A binder at this site on the chaperone DnaJ C-terminal domain-containing protein faced a mixed chemical problem. Exposed aliphatic and aromatic side chains lay among acids, arginines and histidines, spread over helix, strand and loop. Covering the greasy parts of such a surface releases water favorably, but it also risks burying a neighboring charge without a partner.

The target sequence was: MKFQAKVHTPMYDHNDKKYIRLVIPENCVQIIQRMHINKTHLIQNERVDNPLDGHILTVKVPFRYRRVMCEVRGRPMQSLIKDDEVEVTADFKGVWNVGGYSGYSWVLLSASCNS

The starting binder was this nanobody: EVQLVESGGGVVQPGGSLRLSCAASGFTGGFNQMYWYRQAAGIERELIASISNGGTTNYVDSVKGRFTISRDNSENTMYLQMNSLRAEDTGLYYCAAHDNPEYIGTRNITLLYWGQGTLVTVSS

Modelled complex:
């Protein structure tokens, strides 16, 4: 899924993984909500980590060996701050169920960070 | 303790109608999203309809024009009006609901609740 976004929350750490939060267009919100709803029957736990909060999408950034492992054009992902514009391609990986929590997973496939 | 309880299932002939209800108890807030799912024997549970707290509805193609989802937020109750029933509509019907999300640490957490199911049998 490819879209224009603004950085809401710069790249941060959670449980040894890297994430970024992006303000996304309304039409993308509606599509993502439908994708999540279609997979909700696969949720096994009461506590559900929803990566979509209004227009804000939390996306996992592939990160290994101290570098971003997906294609990035223009500025580095690490240089992005709030309100920077970025074009991203993100992939819906489906439902996960781990450690008494469940959720929906979005992973960054590529980013174009040209301002 | 939040509980979702379905009712209104039964046996009907093809072309008949049923009205399912899903009542919530033990909850003082509103649900953000409510759903009807169905499960036929030997297959995975499928979404059939959803409704938001603002009244926005969605249906799968197989039930459009035959099923109507609605909700009464003052009673925390959801309904499914099923018309023109077919043999393929036979199965267990489940309601489900998400509460309003809140952050726990960096995570946007919501609670998902399921009912126990009500059986609908469409037989000639």
């Amino acid at each position: 899924m490819k879209f224009q976004a603004k950085v809401h929350t710069p790249m941060y750490d959670h449980n040894d993984k890297k994430y970024i939060r992006l303000v996304i267009p309304e039409n993308c919100v509606q599509i993502i909500q439908r994708m999540h709803i279609n997979k909700t029957h696969l949720i096994q736990n009461e506590r559900v980590d929803n990566p979509l909060d209004g227009h804000i999408l939390t996306v996992k950034v592939p990160f290994r060996y101290r570098r971003v492992m997906c294609e990035v054009r223009g500025r580095p992902m690490q240089s992005l701050i709030k309100d920077d514009e970025v074009e991203v391609t993100a992939d819906f990986k489906g439902v996960w169920n781990v450690g008494g929590y469940s959720g929906y997973s979005w992973v960054l496939l590529s980013a174009s960070c040209n301002s | 303790e939040v509980q979702l309880v379905e009712s209104g299932g039964g046996v009907v002939q093809p072309g008949g109608s049923l009205r399912l209800s899903c009542a919530a108890s033990g909850f003082t807030g509103g649900f953000n999203q409510m759903y009807w799912y169905r499960q036929a024997a030997g297959i995975e549970r499928e979404l059939i309809a959803s409704i938001s707290n603002g009244g926005t509805t969605n249906y799968v193609d197989s039930v459009k024009g035959r099923f109507t989802i609605s909700r009464d937020n003052s009673e925390n109750t959801m309904y499914l009006q099923m018309n023109s029933l077919r043999a393929e509509d036979t199965g267990l019907y489940y309601c489900a609901a998400h509460d309003n999300p809140e952050y726990i640490g960096t995570r946007n957490i919501t609670l998902l609740y399921w009912g126990q199911g009500t059986l609908v049998t469409v037989s000639s």

All structures and binding outcomes here were predictions from a modeled interface, and none was measured. Residues are numbered sequentially along each chain, not by an antibody scheme. Each mutant was made from, and compared with, the best design so far, called the baseline.

Given Asn108Leu in CDR3, the binder was predicted to bind about as well as before. Neither the starting design nor the mutant settled into a reliable position on the target, so the exchange of an amide for a hydrocarbon could not be read in terms of contacts. The starting design remained the baseline.

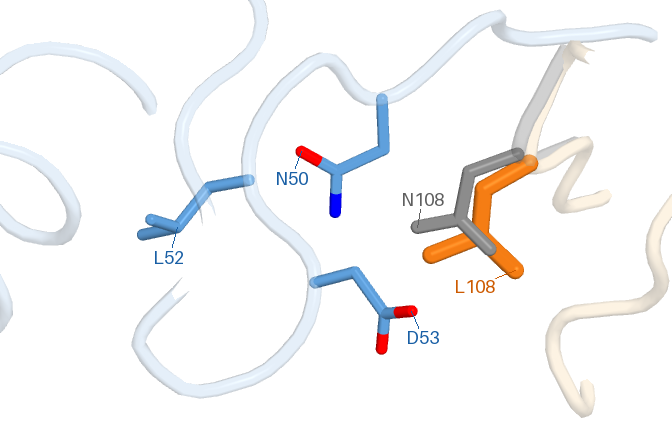
Asn108Leu, with the old side chain in gray, the new one in orange, and target residues Asn50, Leu52 and Asp53 in blue. Only one of the repeated predictions is pictured each time, with dashes for its possible hydrogen bonds; the text follows the consensus of the predictions, so the two can differ.

The CDR3 double mutant Arg107Ala and Thr110Val came out as a likely looser binder than the baseline. It removed a positive charge and a hydroxyl together. With the docking uncertain both before and after, there was no contact to blame and no way to divide the cost between them, and both were dropped.

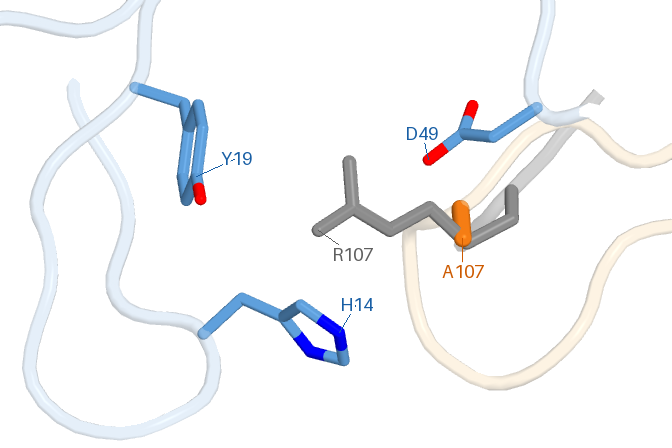
Arg107Ala, shown with target residues His14, Tyr19 and Asp49.

Gly54Val, in CDR2, seemed neutral for predicted binding. The glycine had no dependable placement against the target, and the valine made no persistent contact with it. A new hydrophobic side chain generally earns little unless it has something to bury itself against, which may have been the case here. Glycine stayed.

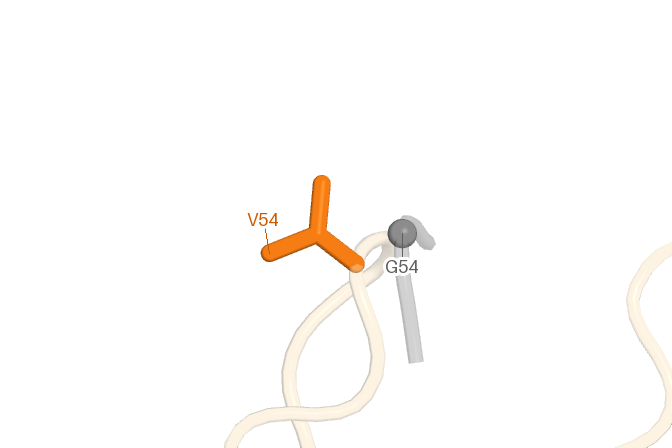
Gly54Val, with no target residue near enough to be drawn.

With Tyr35Met in CDR1, the binder was expected to bind far better. The model now gave a credible complex, although the methionine itself only grazed target Thr40, too little to explain so large a gain directly. One plausible reading was that the rigid tyrosine ring had obstructed the approach to the target helix, whereas a slimmer, flexible, nonpolar chain let the surrounding surface seat. This mutant became the baseline.

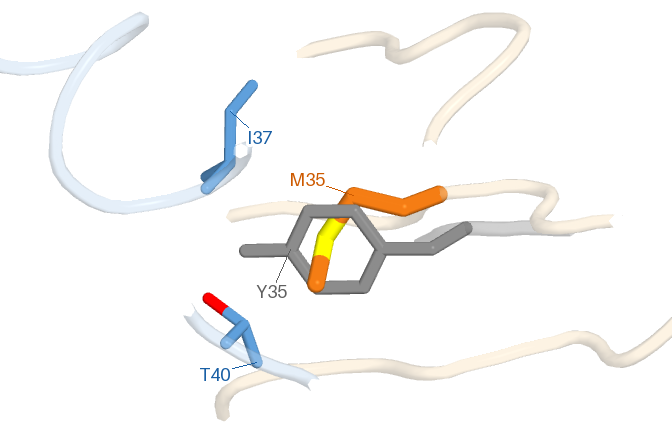
Tyr35Met, shown with target residues Ile37 and Thr40.

The CDR3 mutant Thr106Ser was computed to be on par with the new baseline. Threonine had hydrogen bonded to target His14 and made a backbone hydrogen bond with target Arg21, and serine preserved both. The threonine methyl group therefore appeared to contribute little, and the mutation was not kept.

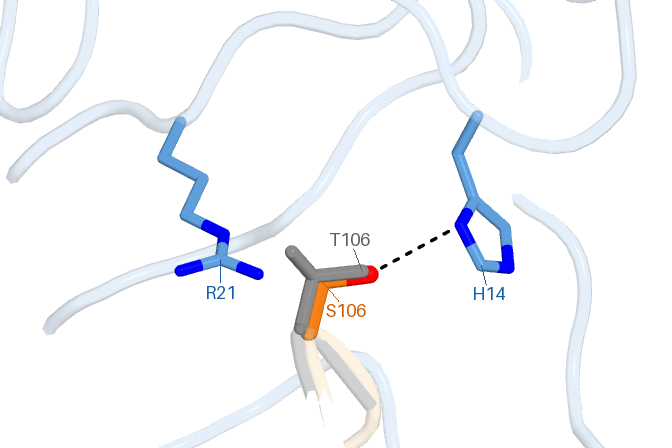
Thr106Ser beside His14 and Arg21 of the target.

Leu112Asp, further along CDR3, appeared to hurt predicted binding severely. The leucine had rested against target Thr40 and Ile43 while its main chain hydrogen bonded to that of target Glu46. With aspartate, the complex no longer had a well-defined arrangement. The likely trouble was the loss of hydrophobic cover, compounded by placing a carboxylate near an acidic residue. Leucine was retained.

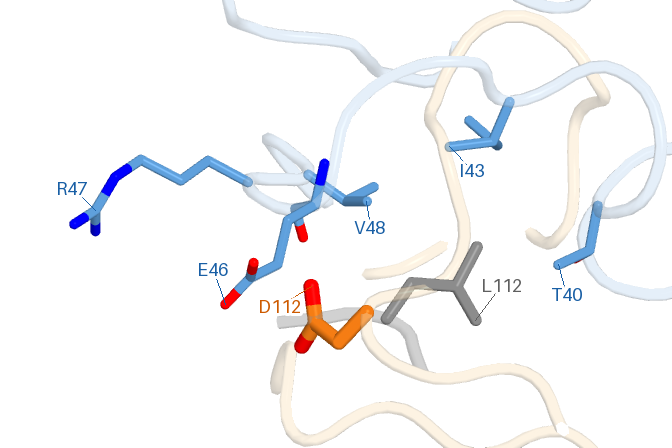
Leu112Asp laid onto the earlier design's pose, with target residues Thr40, Ile43, Glu46, Arg47 and Val48.

When the binder was given Ile104Trp in CDR3, it was predicted to bind worse. Neither side chain held a steady contact with the target, but the rest of the loop changed its grip. Binder Asn108 gained packing against target Asn50, and binder Ile109 against target Val48. Meanwhile, binder Thr106 lost its hydrogen bonds to target His14 and Arg21, and binder Arg107 stopped packing against target Asp49. The bulky indole probably shifted the loop at a net cost, and it was discarded.

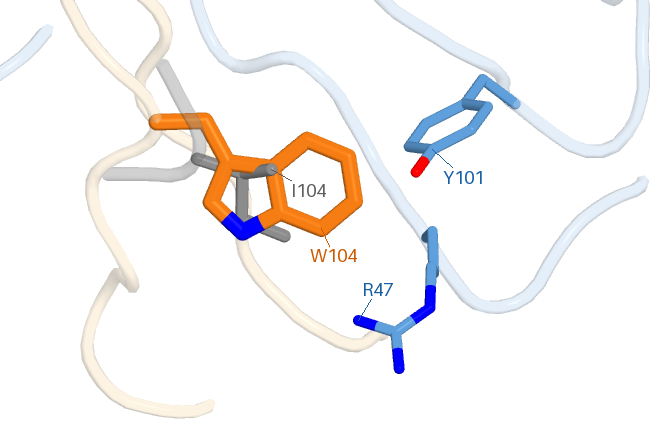
Ile104Trp, shown with target residues Arg47 and Tyr101.

The Ile109Lys mutant, also in CDR3, was modeled as much looser than the baseline. Isoleucine had lain against target Arg47, Asp49 and Tyr101, whereas the lysine mutant could not be placed with confidence. The nearby aspartate might have looked like a partner for lysine, but the arginine was there too. This patch seemed instead to offer an aromatic ring and the carbon portions of charged residues as a surface for nonpolar packing. The baseline stood.

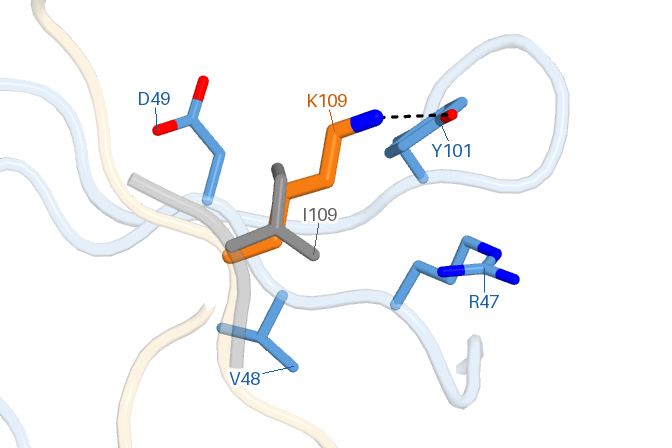
Ile109Lys among target residues Arg47, Val48, Asp49 and Tyr101.

Met35Asp, back in CDR1, looked very damaging to predicted binding. A glancing contact with target Thr40 became an equally faint one with target Ile37. Further away, binder His98 and Thr110 both came off target Val48, and binder Thr106 lost its hydrogen bond to target His14, although binder Ile109 picked up Val48. Being smaller than tyrosine was evidently not enough. Position 35 seemed to need a moderately sized nonpolar side chain to support the wider interface, so methionine stayed.

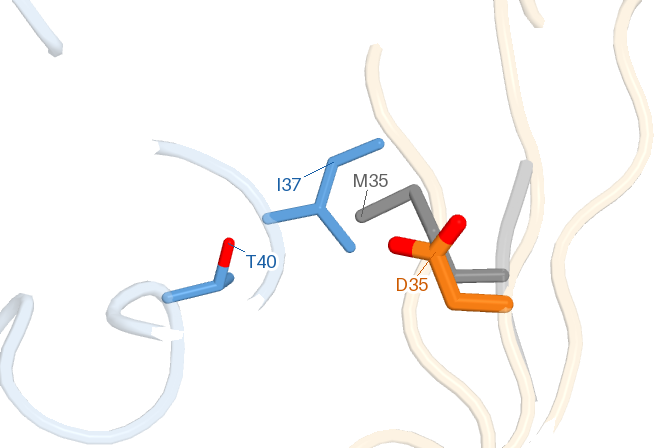
Met35Asp near Ile37 and Thr40 of the target.

Given Ile109Thr in CDR3, the binder was expected to bind far worse. The isoleucine's packing against target Arg47, Asp49 and Tyr101 again gave way to an unreliable docking. Threonine is uncharged and keeps the beta branch, so charge alone could not account for both results at this position. Together they suggested that hydrophobic bulk was what mattered, and isoleucine was kept.

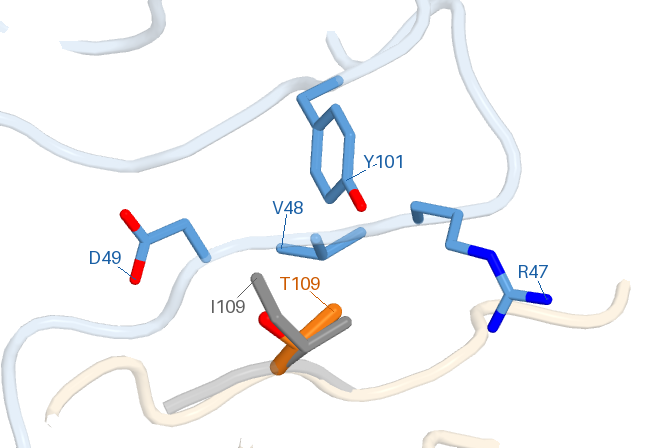
Ile109Thr among target residues Arg47, Val48, Asp49 and Tyr101.

The CDR2 double mutant Ser50His and Asn58Tyr came out roughly level with the baseline in predicted binding. The serine had only brushed target Ile37, and the asparagine target Arg34. Both rings now packed against those respective partners, and binder Gln33 also reached target Ile37. The fuller contact brought no net benefit, for reasons the contacts alone did not reveal, and the pair was not adopted.

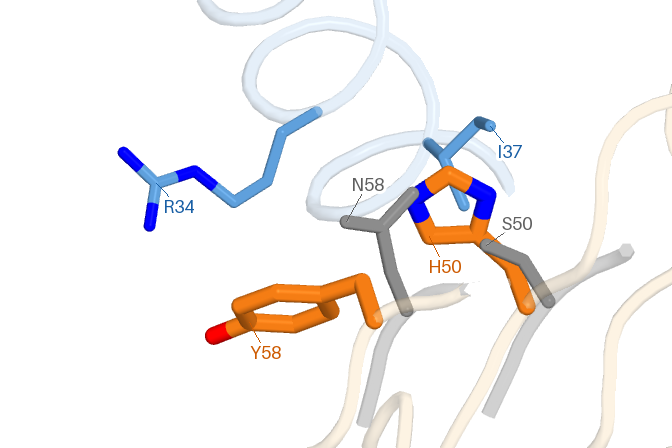
Ser50His and Asn58Tyr, shown with target residues Arg34 and Ile37.

Asn58Tyr on its own seemed to help binding in the model. Where asparagine had scarcely reached target Arg34, tyrosine lay against it, and an aromatic face is well suited to the long stem and flat guanidinium of arginine. This mutant isolated the benefit of the tyrosine and implied that His50 had canceled it in the pair. The baseline now carried Tyr35Met and Asn58Tyr.

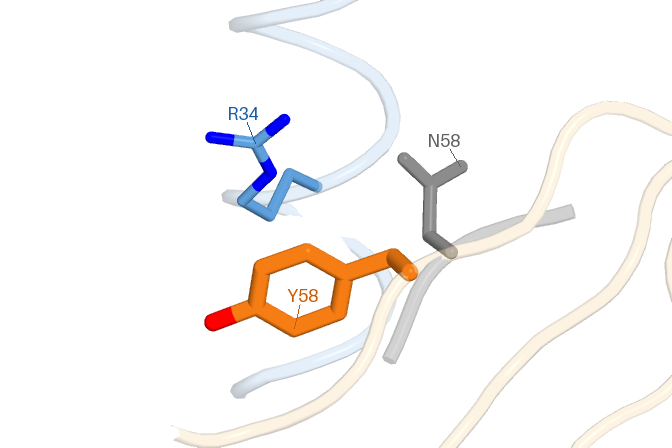
Asn58Tyr beside Arg34 of the target.

With Leu111Lys in CDR3, the binder was predicted to hold the target less well. Leucine had packed against both Glu46 and Arg47 of the target. Lysine kept the glutamate contact and added a salt bridge to it, but lost the arginine. An exposed ion pair often barely repays the cost of shedding water, and here it apparently did not replace the broader nonpolar contact. Leucine remained.

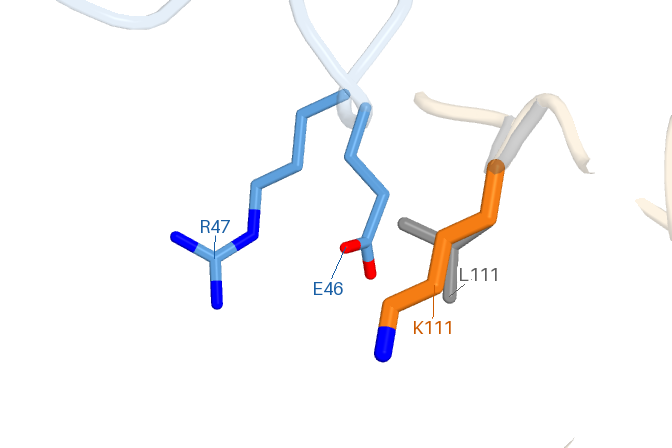
Leu111Lys, shown with target residues Glu46 and Arg47.

The CDR2 mutant Ser50Lys was computed to be far looser than the baseline. Lysine pressed against target Ile37, which serine had only skimmed, and binder Tyr37 gained a hydrogen bond to target Thr40. However, binder Leu47 lost its packing against target Asn38, binder His98 left target Val48, and binder Thr106 lost its bond to target His14. Such scattered losses suggested that a long, charged side chain beside the helix had unseated the binder. It was rejected.

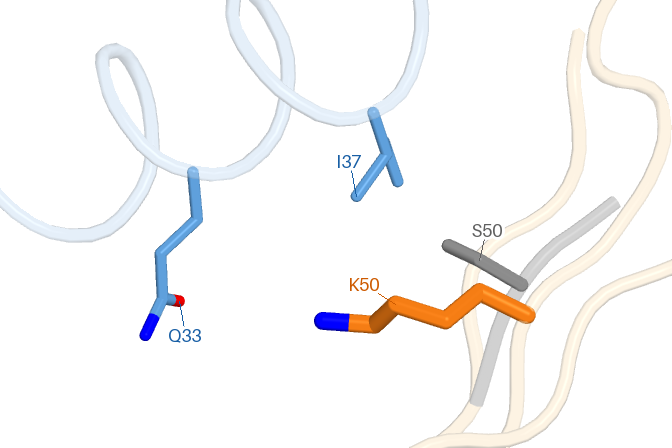
Ser50Lys near Gln33 and Ile37 of the target.

Tyr103Arg, in CDR3, seemed to make little difference to predicted binding. Tyrosine had both hydrogen bonded to and packed against target Asp53. Arginine formed a salt bridge with that aspartate but also brought its positive charge close to target Arg21. The new attraction may have been offset by this repulsion and the loss of the ring's contacts. The baseline kept its tyrosine.

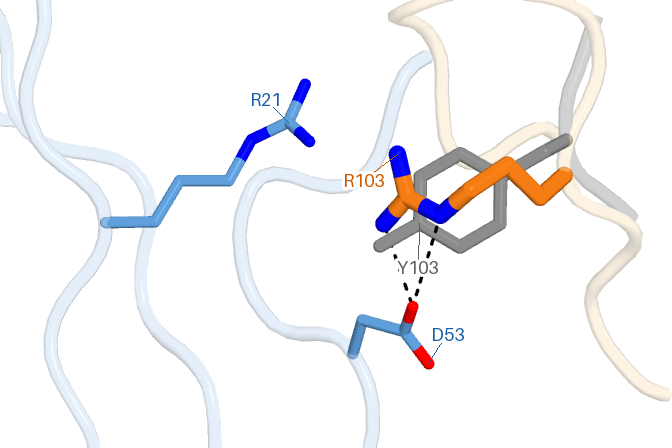
Tyr103Arg, shown with target residues Arg21 and Asp53.

Given Thr106Leu and Asn108Ser together in CDR3, the binder was expected to bind better. Leu106 gave up the hydrogen bonds to target His14 and Arg21 and instead packed against target Tyr12 and Arg21. Ser108 lost the asparagine's hydrogen bonds to the backbone of target Asn50 and Leu52, but kept the main-chain bond with Asn50 and the packing against target Asp53. Elsewhere, binder Tyr37 gained a hydrogen bond and packing with target Thr40, and binder Ile109 took over from Thr110 in packing against target Val48.

Nonpolar burial may have outweighed the lost polar bonds, or the smaller serine may have let the loop settle. Neither mutation was tried alone, so the credit belonged to the pair, and both entered the baseline.

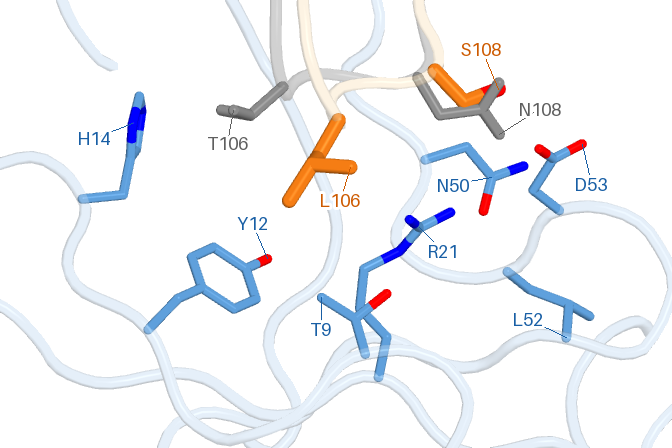
Thr106Leu and Asn108Ser, with target residues including Tyr12, His14, Arg21, Asn50, Leu52 and Asp53.

The Ser50Arg mutant, in CDR2, was modeled as looser than this baseline. Arginine turned the serine's slight contact with target Ile37 into real packing, but binder Met35, which by now rested on that isoleucine, lost its hold. The mutation was not kept. Histidine, lysine and arginine had each reached target Ile37 without improving predicted binding, which suggested little tolerance here for large polar side chains.

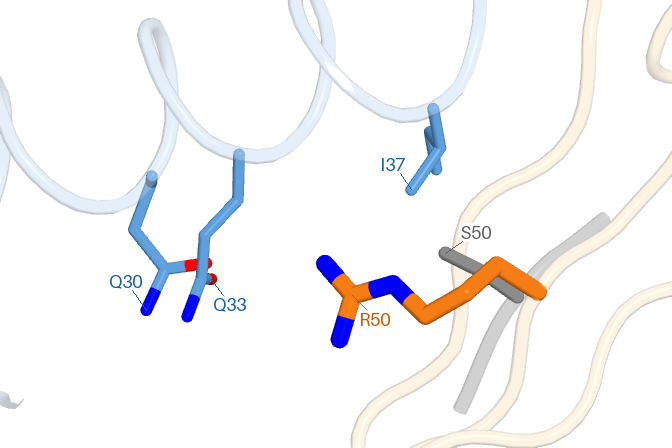
Ser50Arg near Gln30, Gln33 and Ile37 of the target.

The best design overall carried Tyr35Met, Asn58Tyr, Thr106Leu and Asn108Ser. It had a confidently modeled interface and was predicted to bind far better than the starting nanobody.

Its sequence was: EVQLVESGGGVVQPGGSLRLSCAASGFTGGFNQMMWYRQAAGIERELIASISNGGTTYYVDSVKGRFTISRDNSENTMYLQMNSLRAEDTGLYYCAAHDNPEYIGLRSITLLYWGQGTLVTVSS

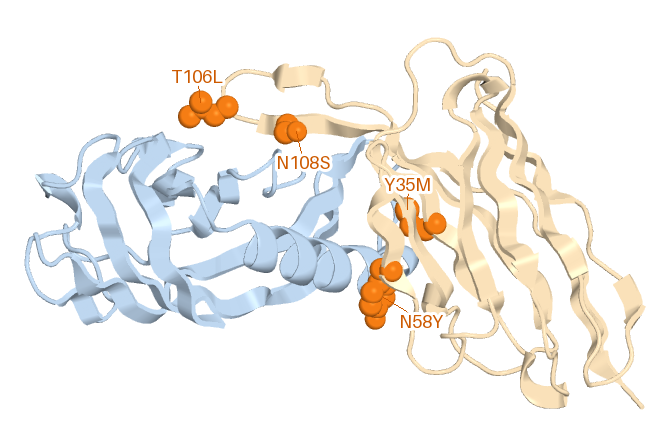
The whole final complex, with the target in pale blue, the binder in pale orange, and the side chains that differ from the start as orange spheres.

The predictions favored a binder that gripped two adjoining surfaces. On the first, CDR3 ran along the target, with binder residues 108, 110 and 112 pairing backbone to backbone with target Asn50, Val48 and Glu46. Despite the charges along this stretch, the preferred side chains at binder positions 109, 111 and 112 were aliphatic, and leucine at 106 with serine at 108 was favored as a pair. Binder His98 covered target Val48, while binder Tyr103 and Arg107 met target Asp53 and Asp49, although the salt bridge from Arg107 was never tested alone.

On the second surface, the target helix, the models favored a flexible nonpolar methionine at binder position 35, a small serine at 50, and an aromatic ring at 58 against target Arg34. The binder's framework residues Tyr37, Glu44, Arg45, Leu47 and Trp114, none of them varied, completed the cover over target Ile37, Asn38, Thr40 and His41.

The predictions argued against tyrosine or aspartate at binder position 35, long basic side chains at 50, tryptophan at 104, and charged or polar replacements for the aliphatic residues at 109, 111 and 112. Neither newly introduced salt bridge improved predicted binding, so well-fitted packing around the paired backbone looked a better guide than matching this target's surface charges.